Substitutions at the interface of a nanobody with a PqqD family protein

The target, a PqqD family protein from the Terrabacteria group, had the sequence: MSAPFLAAELDGEVVLLDVAKARLIHLDSAARRVWEACEGRTTAEMTATLGGPEQHLAESLRSLADAGVLWEEDGRWRRASLRWVGPR

The starting nanobody had the sequence: QVQLQESGGGLVQAGGSLRLSCAASGRERWRDVWGWFRQAPGTEREFVAAIFEEASFHYYADSVKGRFTISIDKAKNTVYLQMNSLKPEDTAVYYCAALHYNENQANHEYWGQGTQVTVSS

Backbone model:
Amino acid sequence: MSAPFLAAELDGEVVLLDVAKARLIHLDSAARRVWEACEGRTTAEMTATLGGPEQHLAESLRSLADAGVLWEEDGRWRRASLRWVGPR
Amino acid sequence: QVQLQESGGGLVQAGGSLRLSCAASGRERWRDVWGWFRQAPGTEREFVAAIFEEASFHYYADSVKGRFTISIDKAKNTVYLQMNSLKPEDTAVYYCAALHYNENQANHEYWGQGTQVTVSS
């Protein structure tokens, strides 16, 4: 499965190019932490790992899911694959 | 407060060239991530080219690779798309998009209003 996003790191944040949907997506530091931690976990497991209110985490996960960079499968989060470009 | 304005579109014969410009407001801090996109009537918007300047990376859709070149003039906050060897299938409204760093709004790509490119045979 090819990566749907090209990713670059800028100032500790991540910028994604979604070639298929013609979008530029910015993950600030908080969104990046959520995205990096989500693979294979339930929202409750992520709350235990990252801390903070579960409702705030759930809202962040939904925003990222709406952007298409992650999705939920059988109660567990999956994240989109990235192709990193340029110097990291 | 944040504005992107495209220019440089027009009517050109197949095989010809155009250069599109996208000027950003000069008072805002812009991330050095810019893209060009296009949409023909009755189709979905498609990606054309992007520049990730801090990563020294330029990326092009397969359909335009070798014919189009994206570049930036940081002093003018302006990104360009040089389009050579134009084909009728390049006919579309062309949009630029950019990330605005000083706005604390996640997933905040800003879009211009578009410029029409028409390539006649």
């Amino acid at each position: 499965m090819s990566a749907p996003f090209l990713a670059a790191e800028l100032d500790g944040e991540v910028v994604l190019l979604d070639v298929a949907k013609a979008r530029l997506i910015h993950l600030d530091s908080a969104a990046r932490r959520v995205w990096e931690a989500c693979e294979g976990r339930t929202t409750a497991e992520m709350t235990a790992t990252l801390g903070g209110p579960e409702q705030h985490l759930a809202e962040s996960l939904r925003s990222l899911a709406d952007a298409g960079v992650l999705w939920e499968e059988d109660g567990r989060w999956r994240r989109a694959s990235l192709r990193w470009v340029g110097p990291r | 407060q944040v504005q992107l304005q495209e220019s440089g579109g027009g009517l050109v014969q197949a095989g010809g060239s155009l250069r599109l410009s996208c000027a950003a407001s000069g008072r805002e801090r812009w991330r050095d991530v810019w893209g060009w996109f296009r949409q023909a009537p009755g189709t979905e918007r498609e990606f054309v080219a992007a520049i990730f300047e801090e990563a020294s990376f330029h990326y092009y859709a397969d359909s335009v690779k070798g014919r189009f070149t994206i570049s930036i003039d940081k002093a003018k906050n302006t990104v360009y798309l040089q389009m050579n060897s134009l084909k009728p299938e390049d006919t579309a409204v062309y949009y630029c998009a950019a990330l605005h760093y000083n706005e604390n709004q996640a997933n905040h790509e800003y879009w211009g209003q578009g410029t029409q490119v028409t390539v006649s045979s």

The starting binder covered a largely hydrophobic stretch of the target's strands, including Leu6, Leu10, Val15, Leu17 and Leu24, bordered by acidic Asp11 and Glu13. All structures and binding effects were predicted in silico rather than measured. Residues are numbered sequentially along each chain, and each mutant was compared with the baseline, the best design up to that point.

Mutant 1. With Arg31 to Ile in CDR1, predicted binding came out weaker than for the starting design. The arginine had lain against target Leu10, hydrogen-bonded to its backbone and formed a salt bridge with target Glu13. Isoleucine can make neither polar interaction, a plausible cause, although the mutant could not be placed reliably.

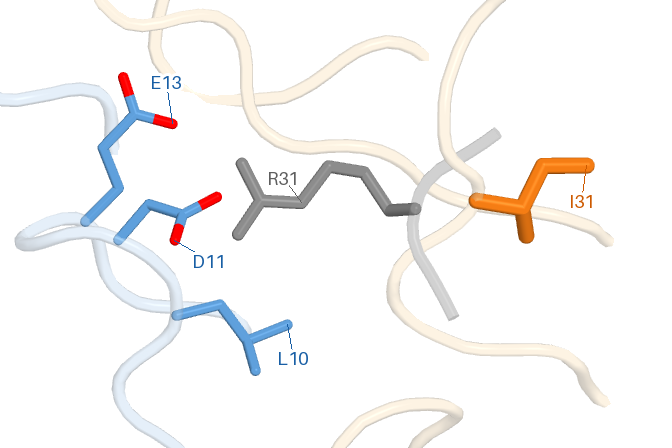
Arg31 to Ile, overlaid on the earlier pose near target Leu10, Asp11 and Glu13, with the old side chain gray, the new orange and the target blue. Each close-up shows one of several predicted models, with close polar atoms joined by dashes; the text follows the consensus of the predictions, so the two can differ.

Mutant 2. Glu54 to Ala in CDR2, together with Leu99 to Val in CDR3, was expected to improve binding, and both were kept. Ala54 gave up contact with target Leu10 but removed a negative charge near target Asp11. Val99 still met target Val15 and His26 and added Leu24. Either reduced repulsion or a better fit could have been responsible.

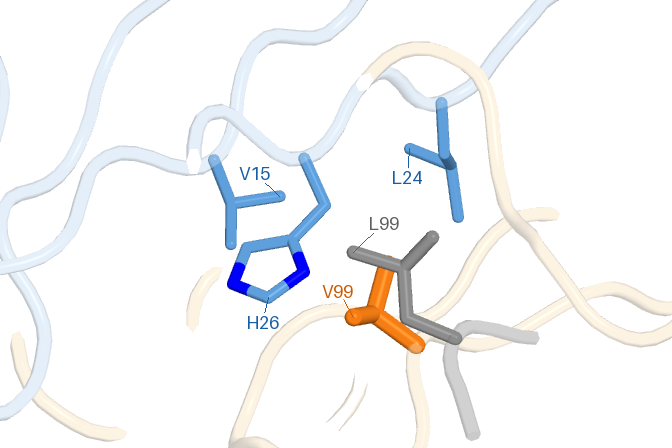
Leu99 to Val, with target Val15, Leu24 and His26.

Mutant 3. Tyr101 to Pro, Gln105 to Gly and Ala106 to Val, all in CDR3, were jointly a predicted gain and entered the baseline. Pro101 rested on target His26, whereas the tyrosine had lacked a stable partner. Gly105 replaced glancing contacts with backbone hydrogen bonds to target Asp28, and Val106 reached target Leu27, Ser63 and Leu64. Backbone pairing with target His26 passed from binder residue 106 to Asn107, while binder Arg31 lost its hydrogen bond to target Leu10. The loop appeared to have resettled, with no substitution separately creditable.

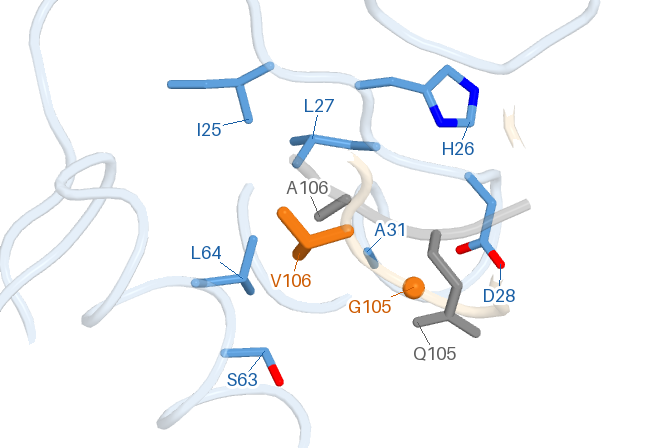
Ala106 to Val and Gln105 to Gly, with target His26, Leu27, Asp28, Ser63 and Leu64.

Mutant 4. If Ala50 to Asp, Phe52 to Asp and Phe57 to Ile were made in CDR2, binding was likely to be far poorer. Phe52 had covered target Leu6, Ala8, Leu17 and Val85, with Ala50 grazing Leu17 and Phe57 lying on Val85. No dependable pose emerged. Replacing aromatic rings and introducing carboxylates against this nonpolar patch was probably costly, though the individual effects were unresolved.

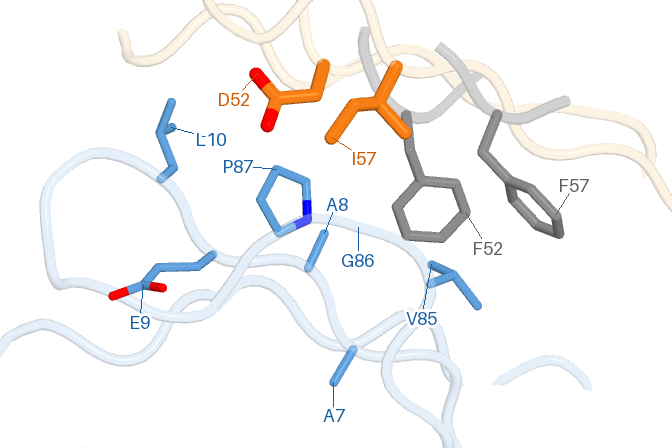
Phe52 to Asp and Phe57 to Ile, with target Ala8, Leu10 and Val85.

Mutant 5. As modelled, His100 to Ala in CDR3 was a loss for binding. The histidine had no persistent target contact and the alanine only brushed target His26, so the contacts did not explain the result.

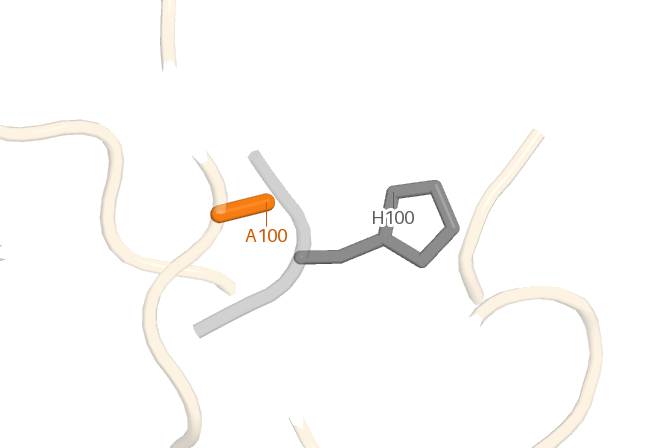
His100 to Ala, with no target residue near enough to be drawn.

Mutant 6. The binder with Asp32 to Ile and Val33 to Phe in CDR1 was a weaker predicted hit than the baseline. Ile32 lost the aspartate's contact with target Leu10, and Phe33, despite its bulk, still touched only target Val15. The salt bridge from binder Arg31 to target Glu13 and the backbone pairing of binder Gly105 with target Asp28 also disappeared, suggesting a wider displacement.

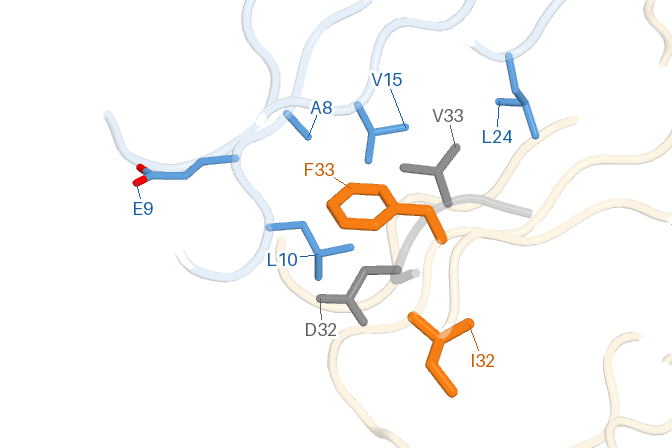
Val33 to Phe and Asp32 to Ile, with target Leu10, Val15 and Leu24.

Mutant 7. With Phe57 to Tyr in CDR2, computed binding came out stronger, and the substitution was adopted. The ring stayed on target Val85 and the residue gained a hydrogen bond to target Arg83, while binder Phe52 picked up target Val15. The hydroxyl seemed to suit this boundary between nonpolar and charged surface.

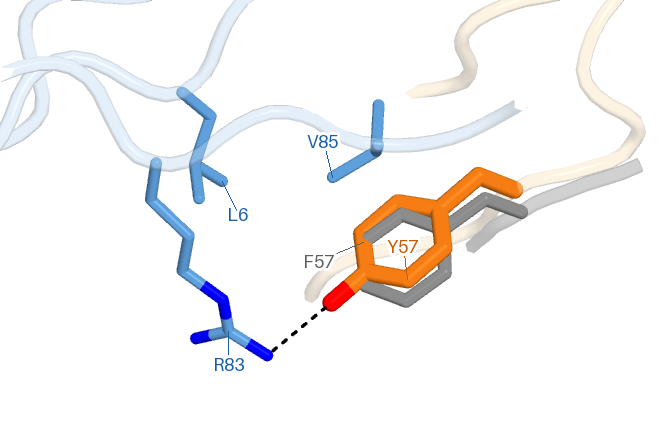
Phe57 to Tyr, with target Leu6, Arg83 and Val85.

Mutant 8. Asp32 to Arg in CDR1 was expected to leave binding about as it was, and the baseline stood. The aspartate had rested against target Leu10 and Val15, whereas the arginine merely skimmed Leu10. Neither formed a salt bridge with the target, which may explain why reversing the charge mattered little.

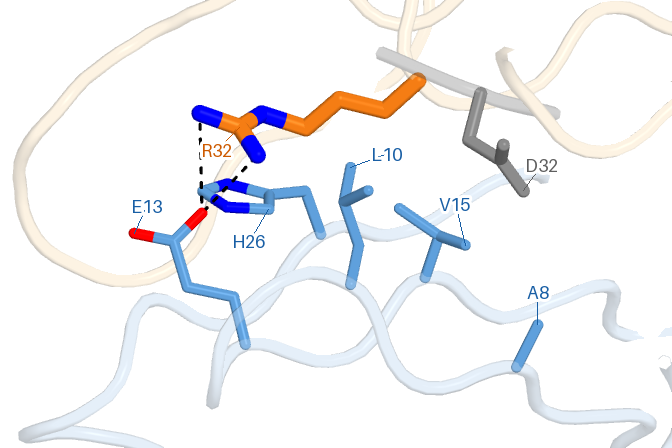
Asp32 to Arg, with target Leu10, Glu13 and Val15.

Mutant 9. Glu109 to Lys in CDR3 was a large predicted loss. The glutamate had lain against target Arg23 and Leu24, hydrogen-bonding to the Leu24 backbone through both its main chain and its side chain. Lysine kept only packing with Leu24, and binder Arg31 lost its salt bridge to target Glu13. The missing hydrogen bonds were a likely cause, perhaps compounded by positive charge near target Arg23.

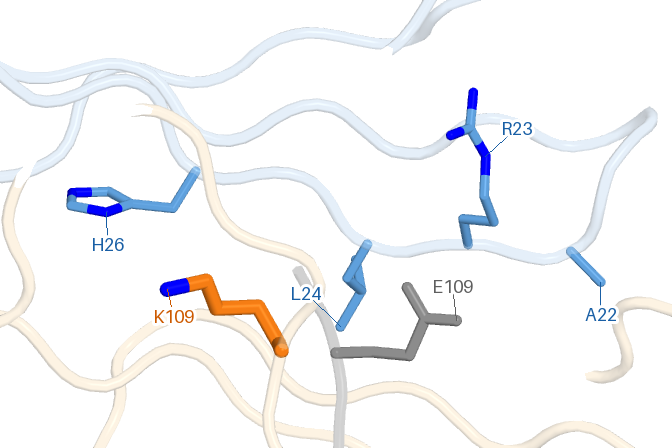
Glu109 to Lys, with target Arg23 and Leu24.

Mutant 10. If Arg31 to Tyr in CDR1 was combined with Gly105 to Gln and His108 to Glu in CDR3, binding was likely to be much poorer. Tyr31 lost the arginine's contacts with target Leu10, Glu13 and His26, and Glu108 left target Ala67, scarcely reaching Leu24. Gln105 retained backbone pairing with target Asp28 and hydrogen-bonded to target Ser60. The contacts pointed to binder positions 31 and 108, without isolating either.

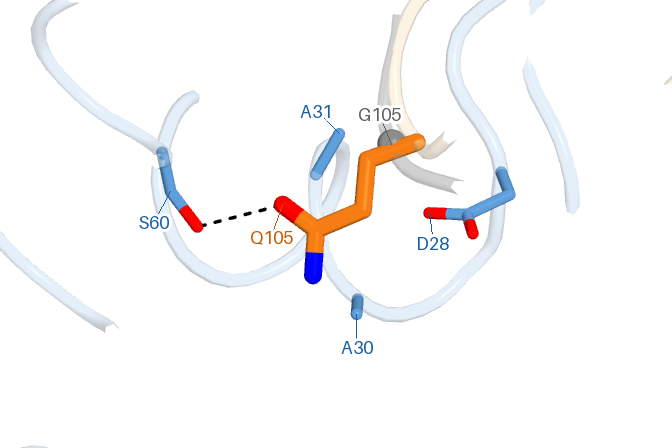
Gly105 to Gln, with target Asp28 and Ser60.

Mutant 11. By prediction, His108 to Tyr in CDR3 was a gain, and it was carried forward. Histidine had touched only target Ala67. Tyrosine also lay against target Arg23 and Ile25 and hydrogen-bonded to the Ala67 backbone, its longer side chain apparently spanning the gap between strand and helix.

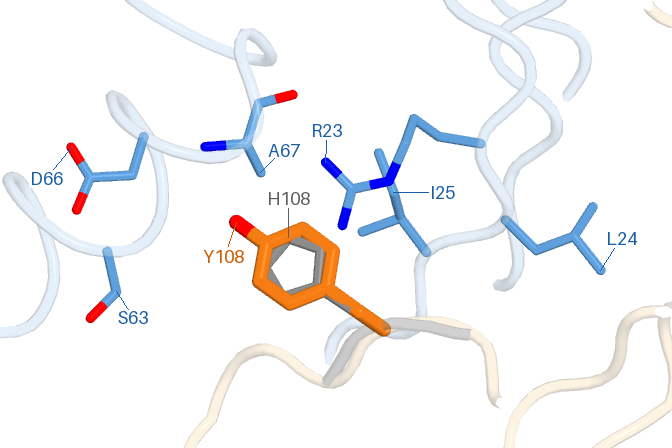
His108 to Tyr, with target Arg23, Ile25 and Ala67.

Mutant 12. The binder with Pro101 to Ser and Gly105 to Tyr in CDR3 was a comparable predicted hit and did not replace the baseline. Ser101 held target His26 more loosely than proline had. Tyr105 lost a hydrogen bond to target Asp28 but kept the backbone pairing and reached target Ala30, Glu59 and Ser60. These effects may have cancelled.

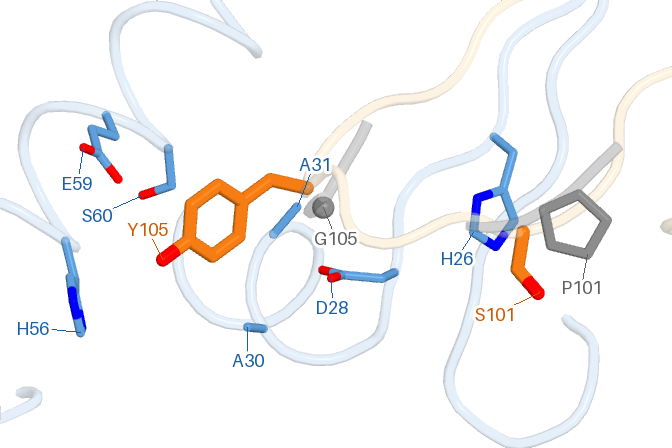
Gly105 to Tyr and Pro101 to Ser, with target His26, Asp28, Ala30, Glu59 and Ser60.

Mutant 13. With Gly105 to Ala in CDR3, predicted binding came out weaker. Backbone pairing with target Asp28 survived, but glycine's additional hydrogen bond to that residue did not. Unlike tyrosine, alanine offered no new packing that might have compensated.

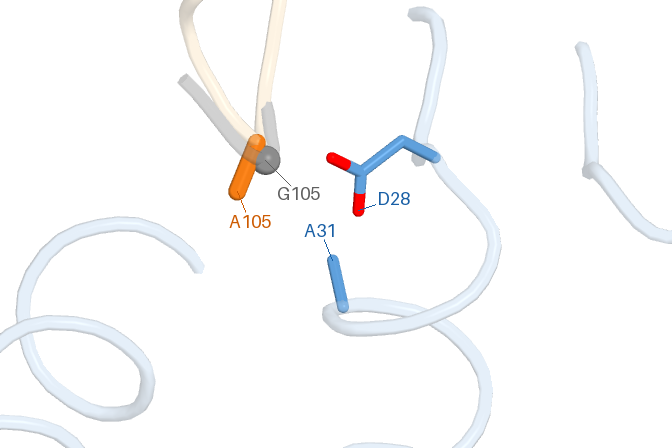
Gly105 to Ala, with target Asp28 and Ala31.

Mutant 14. Glu109 to Val in CDR3 was expected to weaken binding greatly. Valine still touched target Leu24 but lost the hydrogen bonds to it, along with the salt bridge to target Arg23 seen in this baseline. Because a neutral residue also fared badly, loss of the carboxylate's interactions seemed a better explanation than repulsion alone.

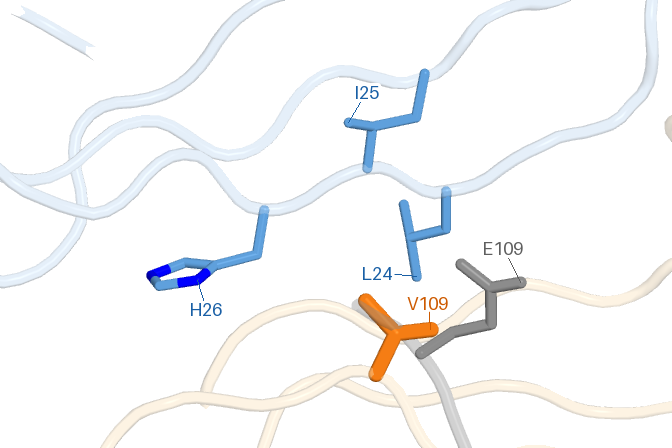
Glu109 to Val, with the old binder overlaid on the new pose near target Leu24, Ile25 and His26.

Mutant 15. Pro101 to Leu in CDR3 was a large computed loss. Leucine left target His26 and only grazed Glu13, while binder Asp32 and Phe52 lost target Val15 and binder Phe37 lost target Leu24. Since serine had been tolerated alongside Tyr105, excess bulk was a likelier cause than the absence of proline.

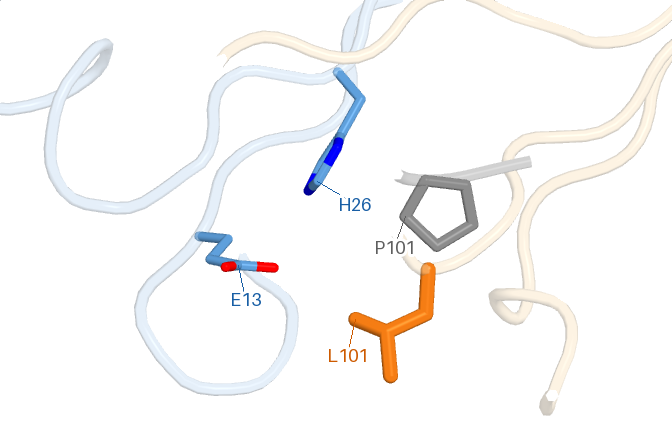
Pro101 to Leu, with target Glu13 and His26.

Mutant 16. If Tyr108 to Phe was made in CDR3, binding was likely to be poorer. The ring still lay against target Arg23, Ile25 and Ala67, but the hydrogen bond to the Ala67 backbone vanished, implying that the hydroxyl contributed beyond aromatic packing.

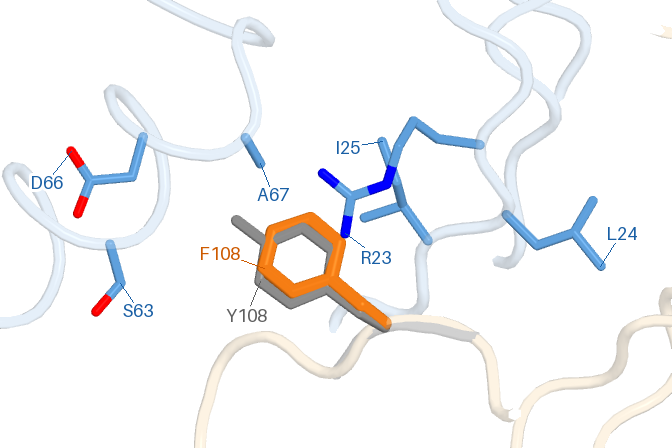
Tyr108 to Phe, with target Arg23, Ile25 and Ala67.

The best design overall was mutant 11, predicted with a confident interface to bind far better than the start. It carried Ala54, Tyr57, Val99, Pro101, Gly105, Val106 and Tyr108, and had the sequence: QVQLQESGGGLVQAGGSLRLSCAASGRERWRDVWGWFRQAPGTEREFVAAIFEAASYHYYADSVKGRFTISIDKAKNTVYLQMNSLKPEDTAVYYCAAVHPNENGVNYEYWGQGTQVTVSS

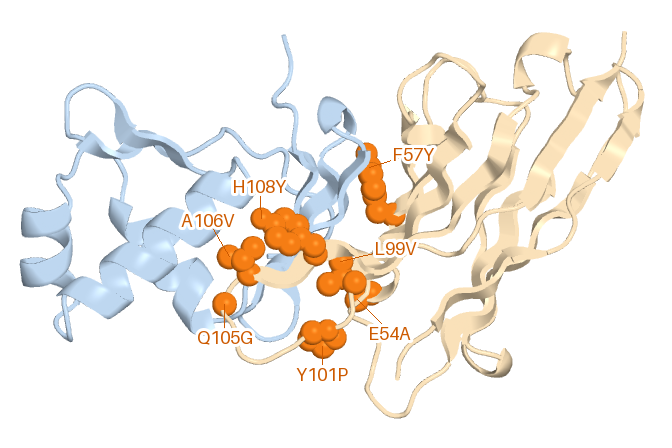
The final complex, with the target pale blue, the binder pale orange and the substituted side chains as orange spheres.

The predictions favored a nonpolar core, with binder Phe52 on the target patch around Leu17 and Val85, and valines at binder positions 33, 99 and 106. Specific polar groups surrounded it: binder Arg31 faced target Asp11 and Glu13, and binder Glu109 engaged target Arg23 and the Leu24 backbone. Tyrosines suited binder positions 57 and 108, where they both packed and hydrogen-bonded. CDR3 backbone pairing ran along target Leu24, His26 and Asp28, best served by a compact residue at binder position 101 and glycine, or possibly tyrosine, at 105. The models argued against acids facing the nonpolar patch or, more tentatively, target Asp11, against bulk at binder position 101, and against replacing binder Arg31, His100 or Glu109.